Redesigning an antibody Fv against a homing endonuclease domain

The target was a homing endonuclease LAGLIDADG domain-containing protein from Viridiplantae.

Target sequence: MLKLTEVEKAYIAGFLDGDGSINVQIVRRKDYVLKFQIRFTITFFQKTSRYWFLIFLQKKLKTGVLRKRNDGISELTLTGWQTVKNFLTAFKPYIRLKRRQSVLVLKIIDKLPQSQDLQSFVSLCELVDQIAFLNDSKKRAITATVVRSELGLDN

Starting heavy and light chains, each numbered sequentially: VH: EVQLVQSGAEVKKPGSSVKVSCKASGGIFRYLSFSWVRQAPGQGLEWMGVILPIRGTANYAQKFQGRVTITADESTSTAYMELSSLRSEDTAVYYCARAIAWSSGFASWGQGTLVTVSS VL: NFMLTQPHSVSESPGKTVTISCTRSSGDIGEFGVQWYQQRPGSAPTTVIYENSYRPSGVPDRFSGSIDSSSNSASLTISGLKTEDEADYYCQSSDDGTPYQVFGGGTKLTVL

Co-folded model of the target and the binder:
């Protein structure tokens, strides 16, 4: 449970709307039986000259991994279905520009326990493809079509 | 709600083979995946391998490579584990388990099959 | 290749809270999902927690799971202990370099 005031939640949600992303992507995993994982992230971006602000956010959220990129931008990334669910549940009342992404990600997370076989997993991957659409991200290495083809469902 | 029912207990002599069956119901068999896990008396759980029937591929723990064969038969909705060159230390309860599609864990477990290897 | 280390046994009184630890020897525990299984004597394992903290339908909410990146460990917490919780508990996880699944050595929970 996040122990933040409503003012702090609104502030962080405003920052997320402006300089963050809510994302879900399909990645390869040998340890998963189907060889694919649905990975959930929330990322806050900031110029590296203001890296101290990402440290401040990490302390307030009590989670996330900091990374300095080579292009002068730094990131605080929240990863995993539980961390993302907890964040979105707490901050959703204050998120405005990324509300549709928030709703869709929570929907995907709520369907994870019900995705017990190959067919239901691929159906979730189709919902994941919609996140790229909402984030105006047009190129992905692994789509639901790729997953379906590699698992033999097109055959 | 996928249910796994295994074949009955077996007593085997050293050097022989055993083939344990695991019949699945409550799902579409080709969309499932099956792991085999064993437990020697008084011991913990030990992963043996996995099969993904739609791909027809199996992977085995290195300890069992060369002695274990995991197969699946869609027409009977049954997965099989065969262990050859049995030794007394292969005495164990053998479980089949259905993998969780979005995770590396197991959702459903069979009731177990006791295999006793004795002379 | 890695190991998951659990205490051999833990005990606690009915109504109290117990925590069972599972420490990963290498690799970040937060990157690989951790599952918890309950095995009562003479019975097959059942899943009580998967993917660190998700509780399957039918598992009481007094069972909870968590991870701690600083100690590279997972924990199964059982509150409001009941005598029926007396069982062996196993953690399990994986490594993205192989399809192999690794179980912890198991923890015998005694409810006194």
């Amino acid at each position: 449970m996040l122990k933040l005031t409503e003012v702090e939640k609104a502030y962080i949600a405003g920052f997320l709307d402006g300089d963050g992303s809510i994302n879900v992507q399909i990645v390869r995993r040998k340890d998963y039986v189907l060889k694919f994982q649905i990975r959930f992230t929330i990322t806050f971006f900031q110029k590296t000259s203001r890296y101290w602000f990402l440290i401040f956010l990490q302390k307030k959220l009590k989670t996330g991994v900091l990374r300095k990129r080579n292009d002068g931008i730094s990131e605080l990334t929240l990863t995993g279905w539980q961390t993302v669910k907890n964040f979105l549940t707490a901050f959703k009342p204050y998120i405005r520009l990324k509300r549709r992404q928030s709703v869709l990600v929570l929907k995907i997370i709520d369907k994870l326990p019900q995705s017990q076989d190959l067919q239901s997993f691929v159906s979730l991957c189709e919902l994941v493809d919609q996140i790229a659409f909402l984030n105006d991200s047009k190129k992905r290495a692994i789509t639901a079509t790729v997953v379906r083809s590699e698992l033999g469902l097109d055959n | 709600e996928v249910q796994l029912v295994q074949s009955g207990a077996e007593v085997k002599k050293p050097g022989s083979s055993v083939k344990v069956s695991c019949k699945a119901s409550g799902g579409i068999f080709r969309y499932l995946s099956f792991s085999w896990v064993r437990q020697a008396p008084g011991q913990g759980l030990e992963w043996m391998g996995v099969i993904l029937p739609i791909r027809g591929t199996a992977n085995y723990a290195q300890k069992f490579q060369g002695r274990v064969t995991i197969t699946a038969d869609e027409s009977t909705s049954t997965a099989y584990m065969e262990l050859s060159s049995l030794r007394s230390e292969d005495t164990a309860v053998y479980y089949c388990a259905r993998a969780i599609a979005w995770s590396s864990g197991f959702a459903s477990w069979g009731q177990g099959t006791l295999v006793t290897v004795s002379s | 290749n890695f190991m998951l280390t659990q205490p051999h046994s833990v005990s606690e009184s009915p109504g109290k809270t117990v925590t069972i630890s599972c420490t990963r020897s290498s690799g970040d525990i937060g990157e690989f999902g951790v599952q918890w299984y309950q095995q009562r004597p003479g019975s097959a394992p059942t899943t009580v927690i998967y993917e660190n903290s998700y509780r399957p339908s039918g598992v009481p909410d007094r069972f909870s799971g968590s991870i701690d990146s600083s100690s590279n460990s997972a924990s199964l917490t059982i509150s409001g202990l009941k005598t029926e919780d007396e069982a062996d508990y196993y953690c399990q996880s994986s490594d993205d370099g192989t399809p192999y699944q690794v179980f912890g050595g198991g923890t015998k929970l005694t409810v006194l």

All structures and binding outcomes here were predicted by computer rather than measured.

Taken together, heavy A101→N, heavy W102→I and light S94→N were predicted to make the first candidate bind far less tightly than its parent sequence, the starting design. Heavy W102 had lain against target L112, P113, S115 and F121, heavy A101 against target D117, and light S94 had hydrogen-bonded to target D31. The candidate could not be placed reliably. Losing the broad indole was a plausible cause, but was not tested alone.

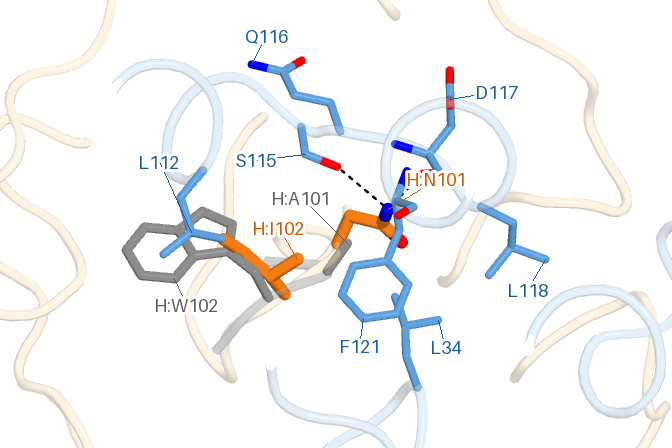
Heavy W102→I and A101→N near target L112, D117 and F121, with old side chains gray, new ones orange and target residues blue. The close-ups each come from a single predicted structure, whose polar contacts are dashed; some don't hold up in repeat predictions, and the text doesn't count them.

In comparison to the parent sequence, the candidate carrying light D96→N showed essentially no change in predicted affinity. The aspartate had rested on target R29, which the neutral amide only grazed, while heavy S104 gained contact with target Y32. The substitution was not kept.

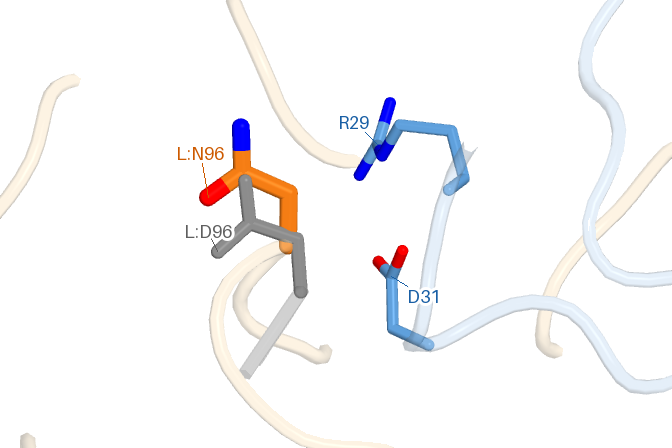
Light D96→N beside target R29 and D31.

With light E51→W in place, modelled binding was far weaker than for the parent sequence. This CDR-L2 residue had hydrogen-bonded to target Y32 and, through its backbone, to target W81. No dependable complex emerged, suggesting that the site could not accommodate a bulky ring in place of the carboxylate.

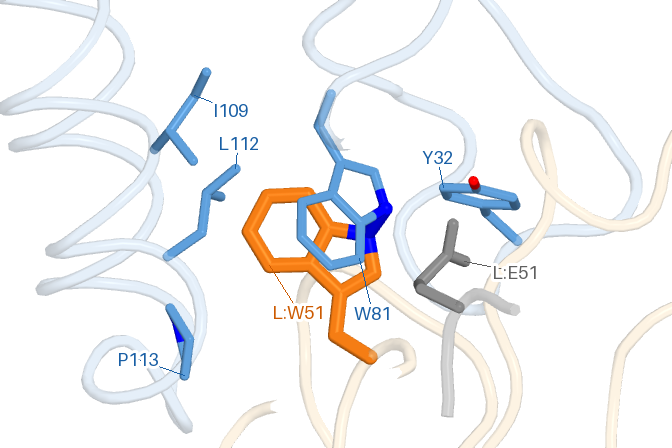
Light E51→W near target Y32, W81 and P113.

Heavy R55→L with light S53→Y and D95→I produced far looser predicted binding than the parent sequence. Heavy R55 had hydrogen-bonded to the backbone of target E150, and light S53 to target Q82, while light D95 only brushed target D31. Leucine could not donate the arginine's bond, but the new arrangement was too uncertain to apportion blame.

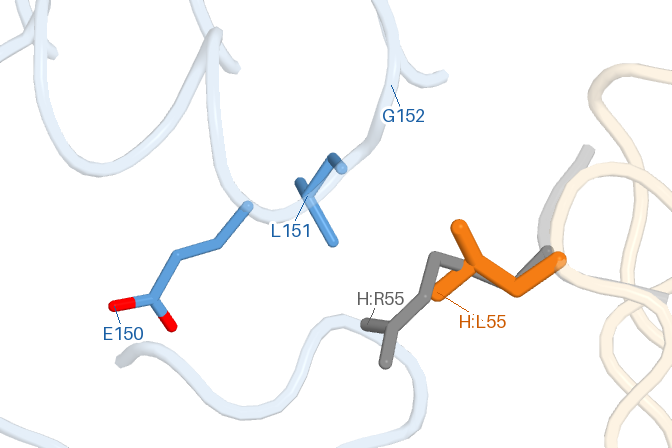
Heavy R55→L beside target E150, L151 and G152.

Where heavy I54→L, heavy R55→E and light S94→G were made, computed affinity fell far below that of the parent sequence. The original residues had met target L118, E150 and D31, respectively, and their replacements had no trustworthy placement. Glutamate may have been repelled by target E150, and glycine lacked the serine's hydrogen-bonding hydroxyl.

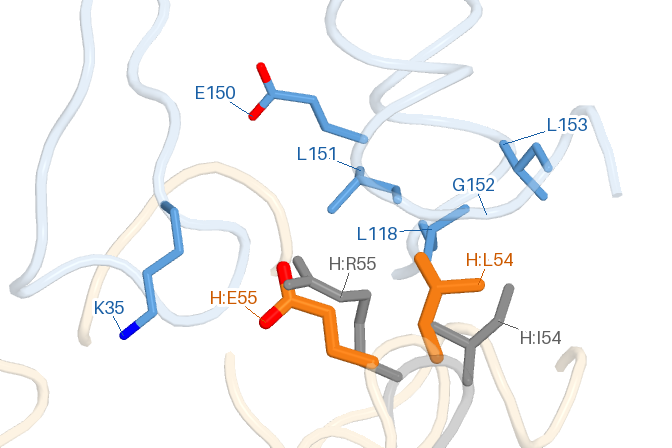
Heavy I54→L and R55→E, overlaid on the parent complex, near target L118, E150 and L151.

Heavy S33→M was predicted to stabilize the complex relative to the parent sequence. In CDR-H1, serine had touched only target V33, whereas methionine also reached L34 and D117. Nearby, heavy A101 gained a backbone hydrogen bond with target Q116 and contact with F121, although some other contacts lapsed. The longer, nonpolar side chain probably filled space that serine had left open. This candidate became the parent sequence.

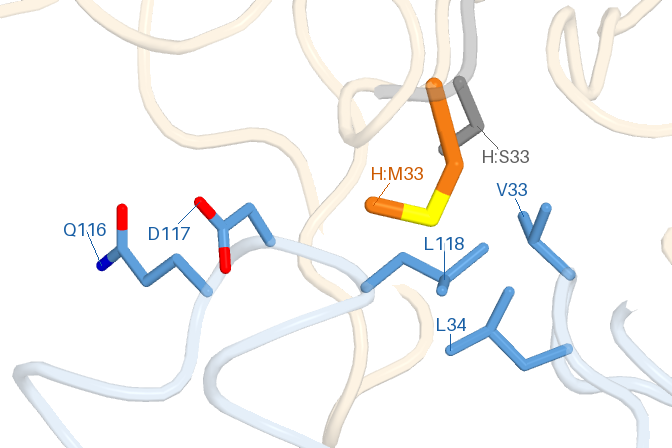
Heavy S33→M among target V33, L34 and D117.

Taken alone, light P99→V was expected to give less tight binding than the new parent sequence. The CDR-L3 proline had merely skimmed target K30, D31 and K35, while valine settled against D31. That closer contact did not explain the loss; perhaps proline's rigid ring had supported the loop's shape.

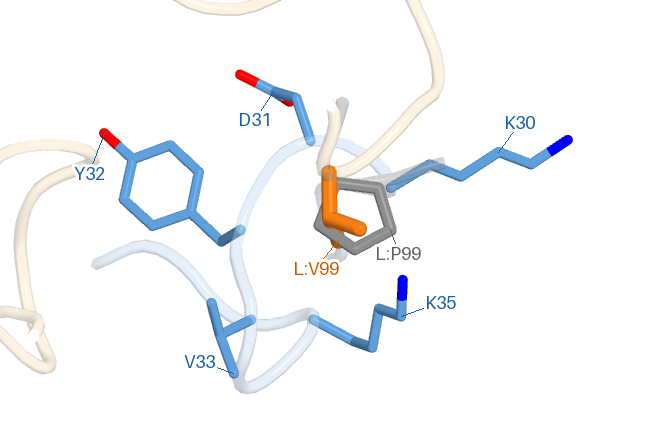
Light P99→V near target K30, D31 and K35.

Compared with the parent sequence, the candidate carrying heavy A99→E showed a gain in predicted affinity. This CDR-H3 alanine had scarcely reached target V33 and Q116, but glutamate formed a salt bridge with target K35. Pairing opposite charges at an underused position probably accounted for the gain, and the substitution joined heavy M33 in the parent sequence.

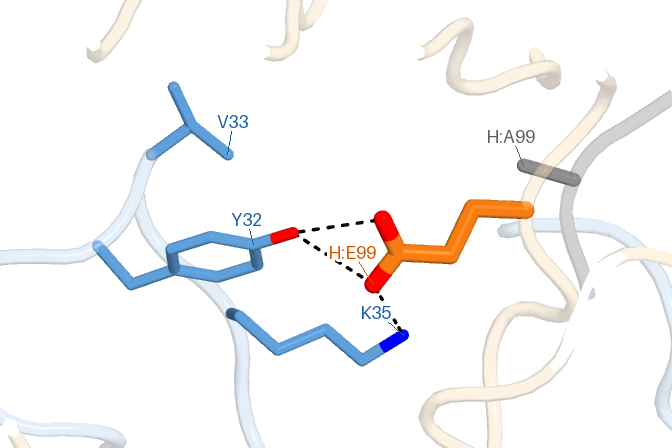
Heavy A99→E beside target Y32, V33 and K35.

With heavy N59→K, heavy W102→Y and light Y54→L in place, computed binding was weaker than for the parent sequence. Heavy K59 gave up the contact with target Y32. Heavy Y102 kept the hydrogen bond to the backbone of target L112 but no longer met S115, and light L54 held target W81 but lost P113. The two smaller side chains seemed to cover less surface, though no substitution was isolated.

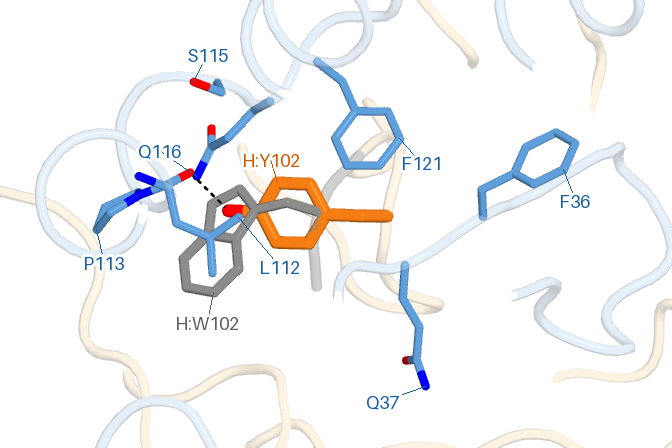
Heavy W102→Y among target L112, S115 and F121.

Heavy R55→M, heavy S103→E and light Q101→W produced far looser modelled binding than the parent sequence. Heavy R55 had lain along target L34 and L151 while bonding to E150, and the backbone of heavy S103 had bonded to target K35. Light Q101 had no lasting contact. With no credible complex to inspect, lost hydrogen bonding, altered charge and crowding all remained possible causes.

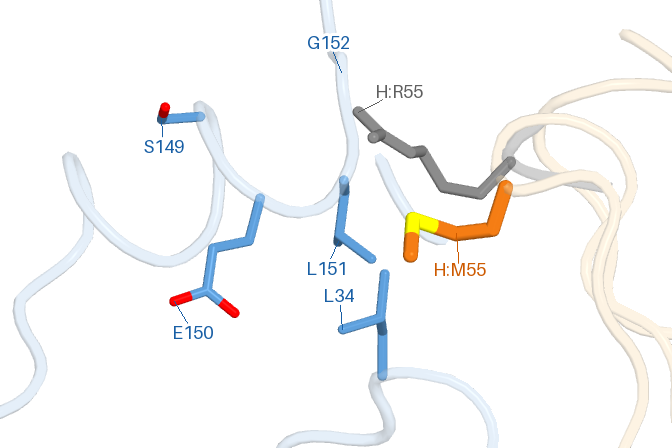
Heavy R55→M, overlaid on the parent complex, near target L34, E150 and L151.

Where light G30→N, Y54→F and G97→S were made, predicted affinity stayed about level with the parent sequence. Light N30 gained a hydrogen bond to target T83, light S97 found no steady partner, and light D96 lost its backbone bond with target K30. Phenylalanine still met target W81 and P113, so those contacts did not appear to need the hydroxyl. The parent sequence was retained.

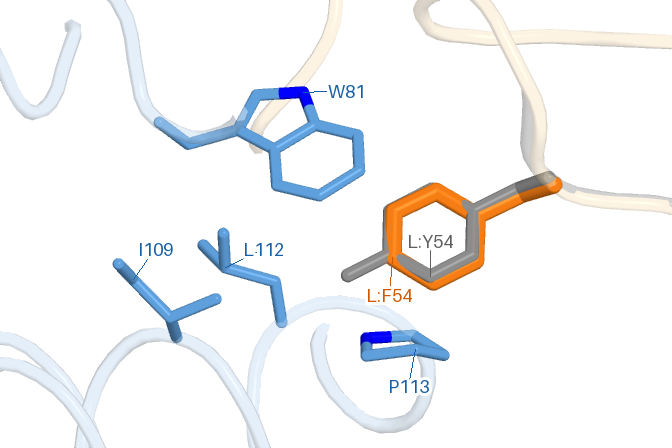
Light Y54→F beside target W81 and P113.

Light D96→E left the modelled complex about as stable as that of the parent sequence. Both residues made the same backbone hydrogen bond with target K30, an interaction presumably indifferent to the extra methylene. The substitution was not carried forward.

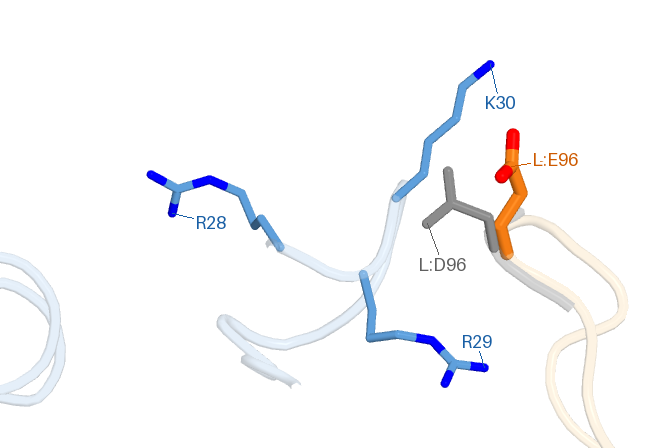
Light D96→E near target R28, R29 and K30.

Taken together, heavy A101→Q, light F32→D and light E51→W were expected to give far less tight binding than the parent sequence. Heavy A101 had nestled against target D117, L118 and F121, light F32 against target R29, and light E51 against target W81. The new contacts could not be established. Light E51→W had already been very damaging alone and may have sufficed here.

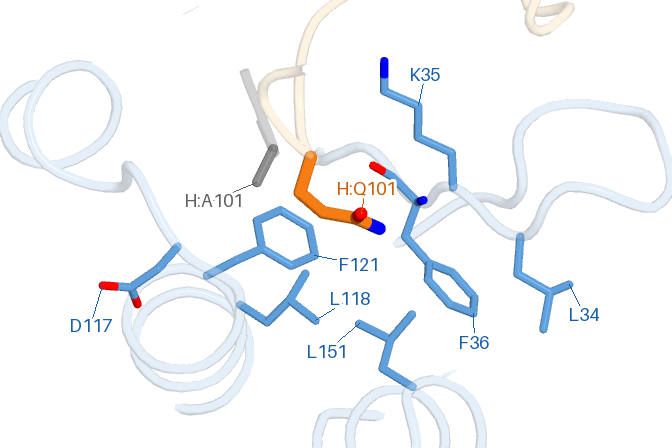
Heavy A101→Q among target K35, D117, L118 and F121.

Relative to the parent sequence, the candidate carrying heavy A101→Y, light N52→H and light D95→E showed a loss of computed affinity. Tyrosine made new hydrogen bonds to the backbone of target L34 and F36. However, light H52 lost the bond to target Q82, and light E95 the bond to target R29. Those losses may have outweighed any gain, or the larger ring may have carried its own cost.

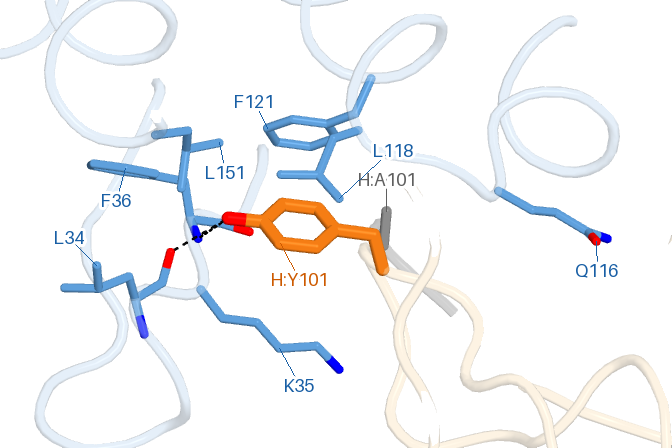
Heavy A101→Y near target L34, F36 and F121.

With heavy I28→T, light G30→N and light G97→S in place, predicted binding was stronger than for the parent sequence. Light G30 had hardly reached target T79 and G80, whereas asparagine again bonded to T83, and the backbone of light E31 gained a bond to target Q37. Neither heavy T28 nor light S97 steadily touched the target. The same light pair had brought no gain alongside light Y54→F, and the contacts did not clearly explain the difference. All three substitutions entered the parent sequence.

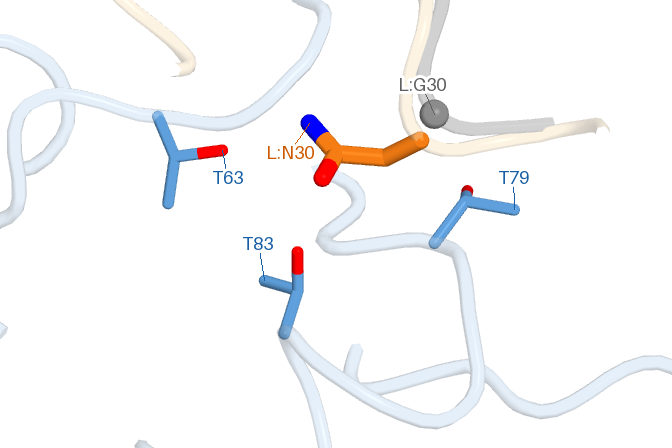
Light G30→N near target T63, T79 and T83.

Light F32→Y produced modelled binding roughly equivalent to that of the updated parent sequence. The CDR-L1 ring stayed against target R29 and also reached Q37, while light D96 lost contact with target K30. Either aromatic residue seemed to suit the arginine, and phenylalanine was retained.

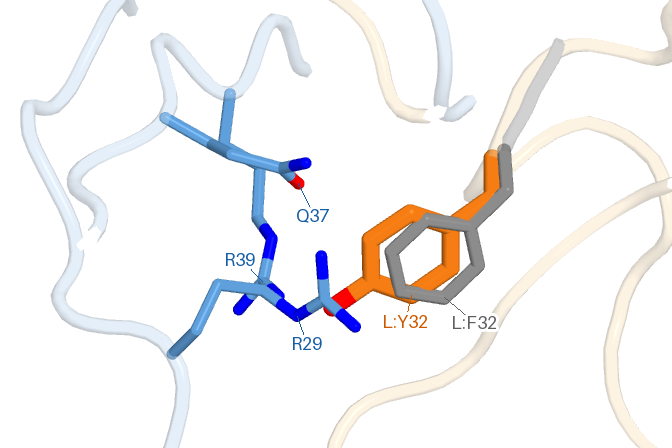
Light F32→Y beside target R29, Q37 and R39.

Where heavy N59→P was made, the predicted affinity of the parent sequence was essentially preserved. This CDR-H2 position exchanged a hydrogen bond to the backbone of target D31 for contact with target Y32, which heavy W47 and light Q101 stopped engaging. The changes apparently balanced, and proline was not adopted.

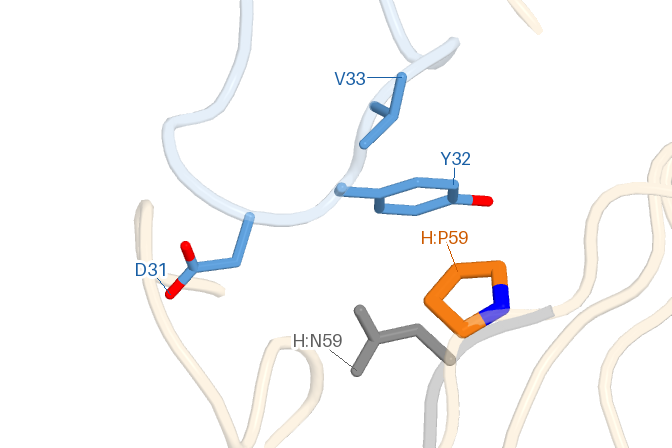
Heavy N59→P near target D31, Y32 and V33.

The best design overall carried heavy I28→T, S33→M and A99→E with light G30→N and G97→S, and it was predicted to bind far better than the starting design.

Its sequence was: VH: EVQLVQSGAEVKKPGSSVKVSCKASGGTFRYLMFSWVRQAPGQGLEWMGVILPIRGTANYAQKFQGRVTITADESTSTAYMELSSLRSEDTAVYYCAREIAWSSGFASWGQGTLVTVSS VL: NFMLTQPHSVSESPGKTVTISCTRSSGDINEFGVQWYQQRPGSAPTTVIYENSYRPSGVPDRFSGSIDSSSNSASLTISGLKTEDEADYYCQSSDDSTPYQVFGGGTKLTVL

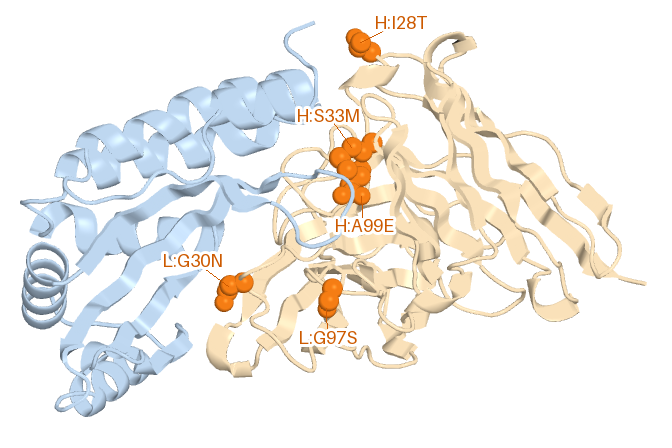
The whole final complex, with the target pale blue, the binder pale orange and side chains that differ from the start as orange spheres.

What did this target want from a binder? The predictions favored a long nonpolar side chain at heavy 33, finally lying against target K35 and L118, and an acidic one at heavy 99 to pair with K35. Each helped as a single substitution. Beside them, heavy A101 and the large ring of heavy W102 covered the target surface around L112 and F121, while heavy R55 bonded to the backbone of target E150. The light chain supplied aromatic rings at 32 and 54, facing target R29 and W81, and polar residues at 51, 52 and 30, bonding to target W81, Q82 and T83. Light 96 tolerated conservative changes.

The predictions argued most directly against tryptophan at light 51 and valine at light 99. They also disfavored every candidate that replaced heavy R55, A101 or W102, or light S94, although those substitutions always came in combination. Overall, they favored keeping those residues and extending small side chains toward nearby partners of matching chemistry.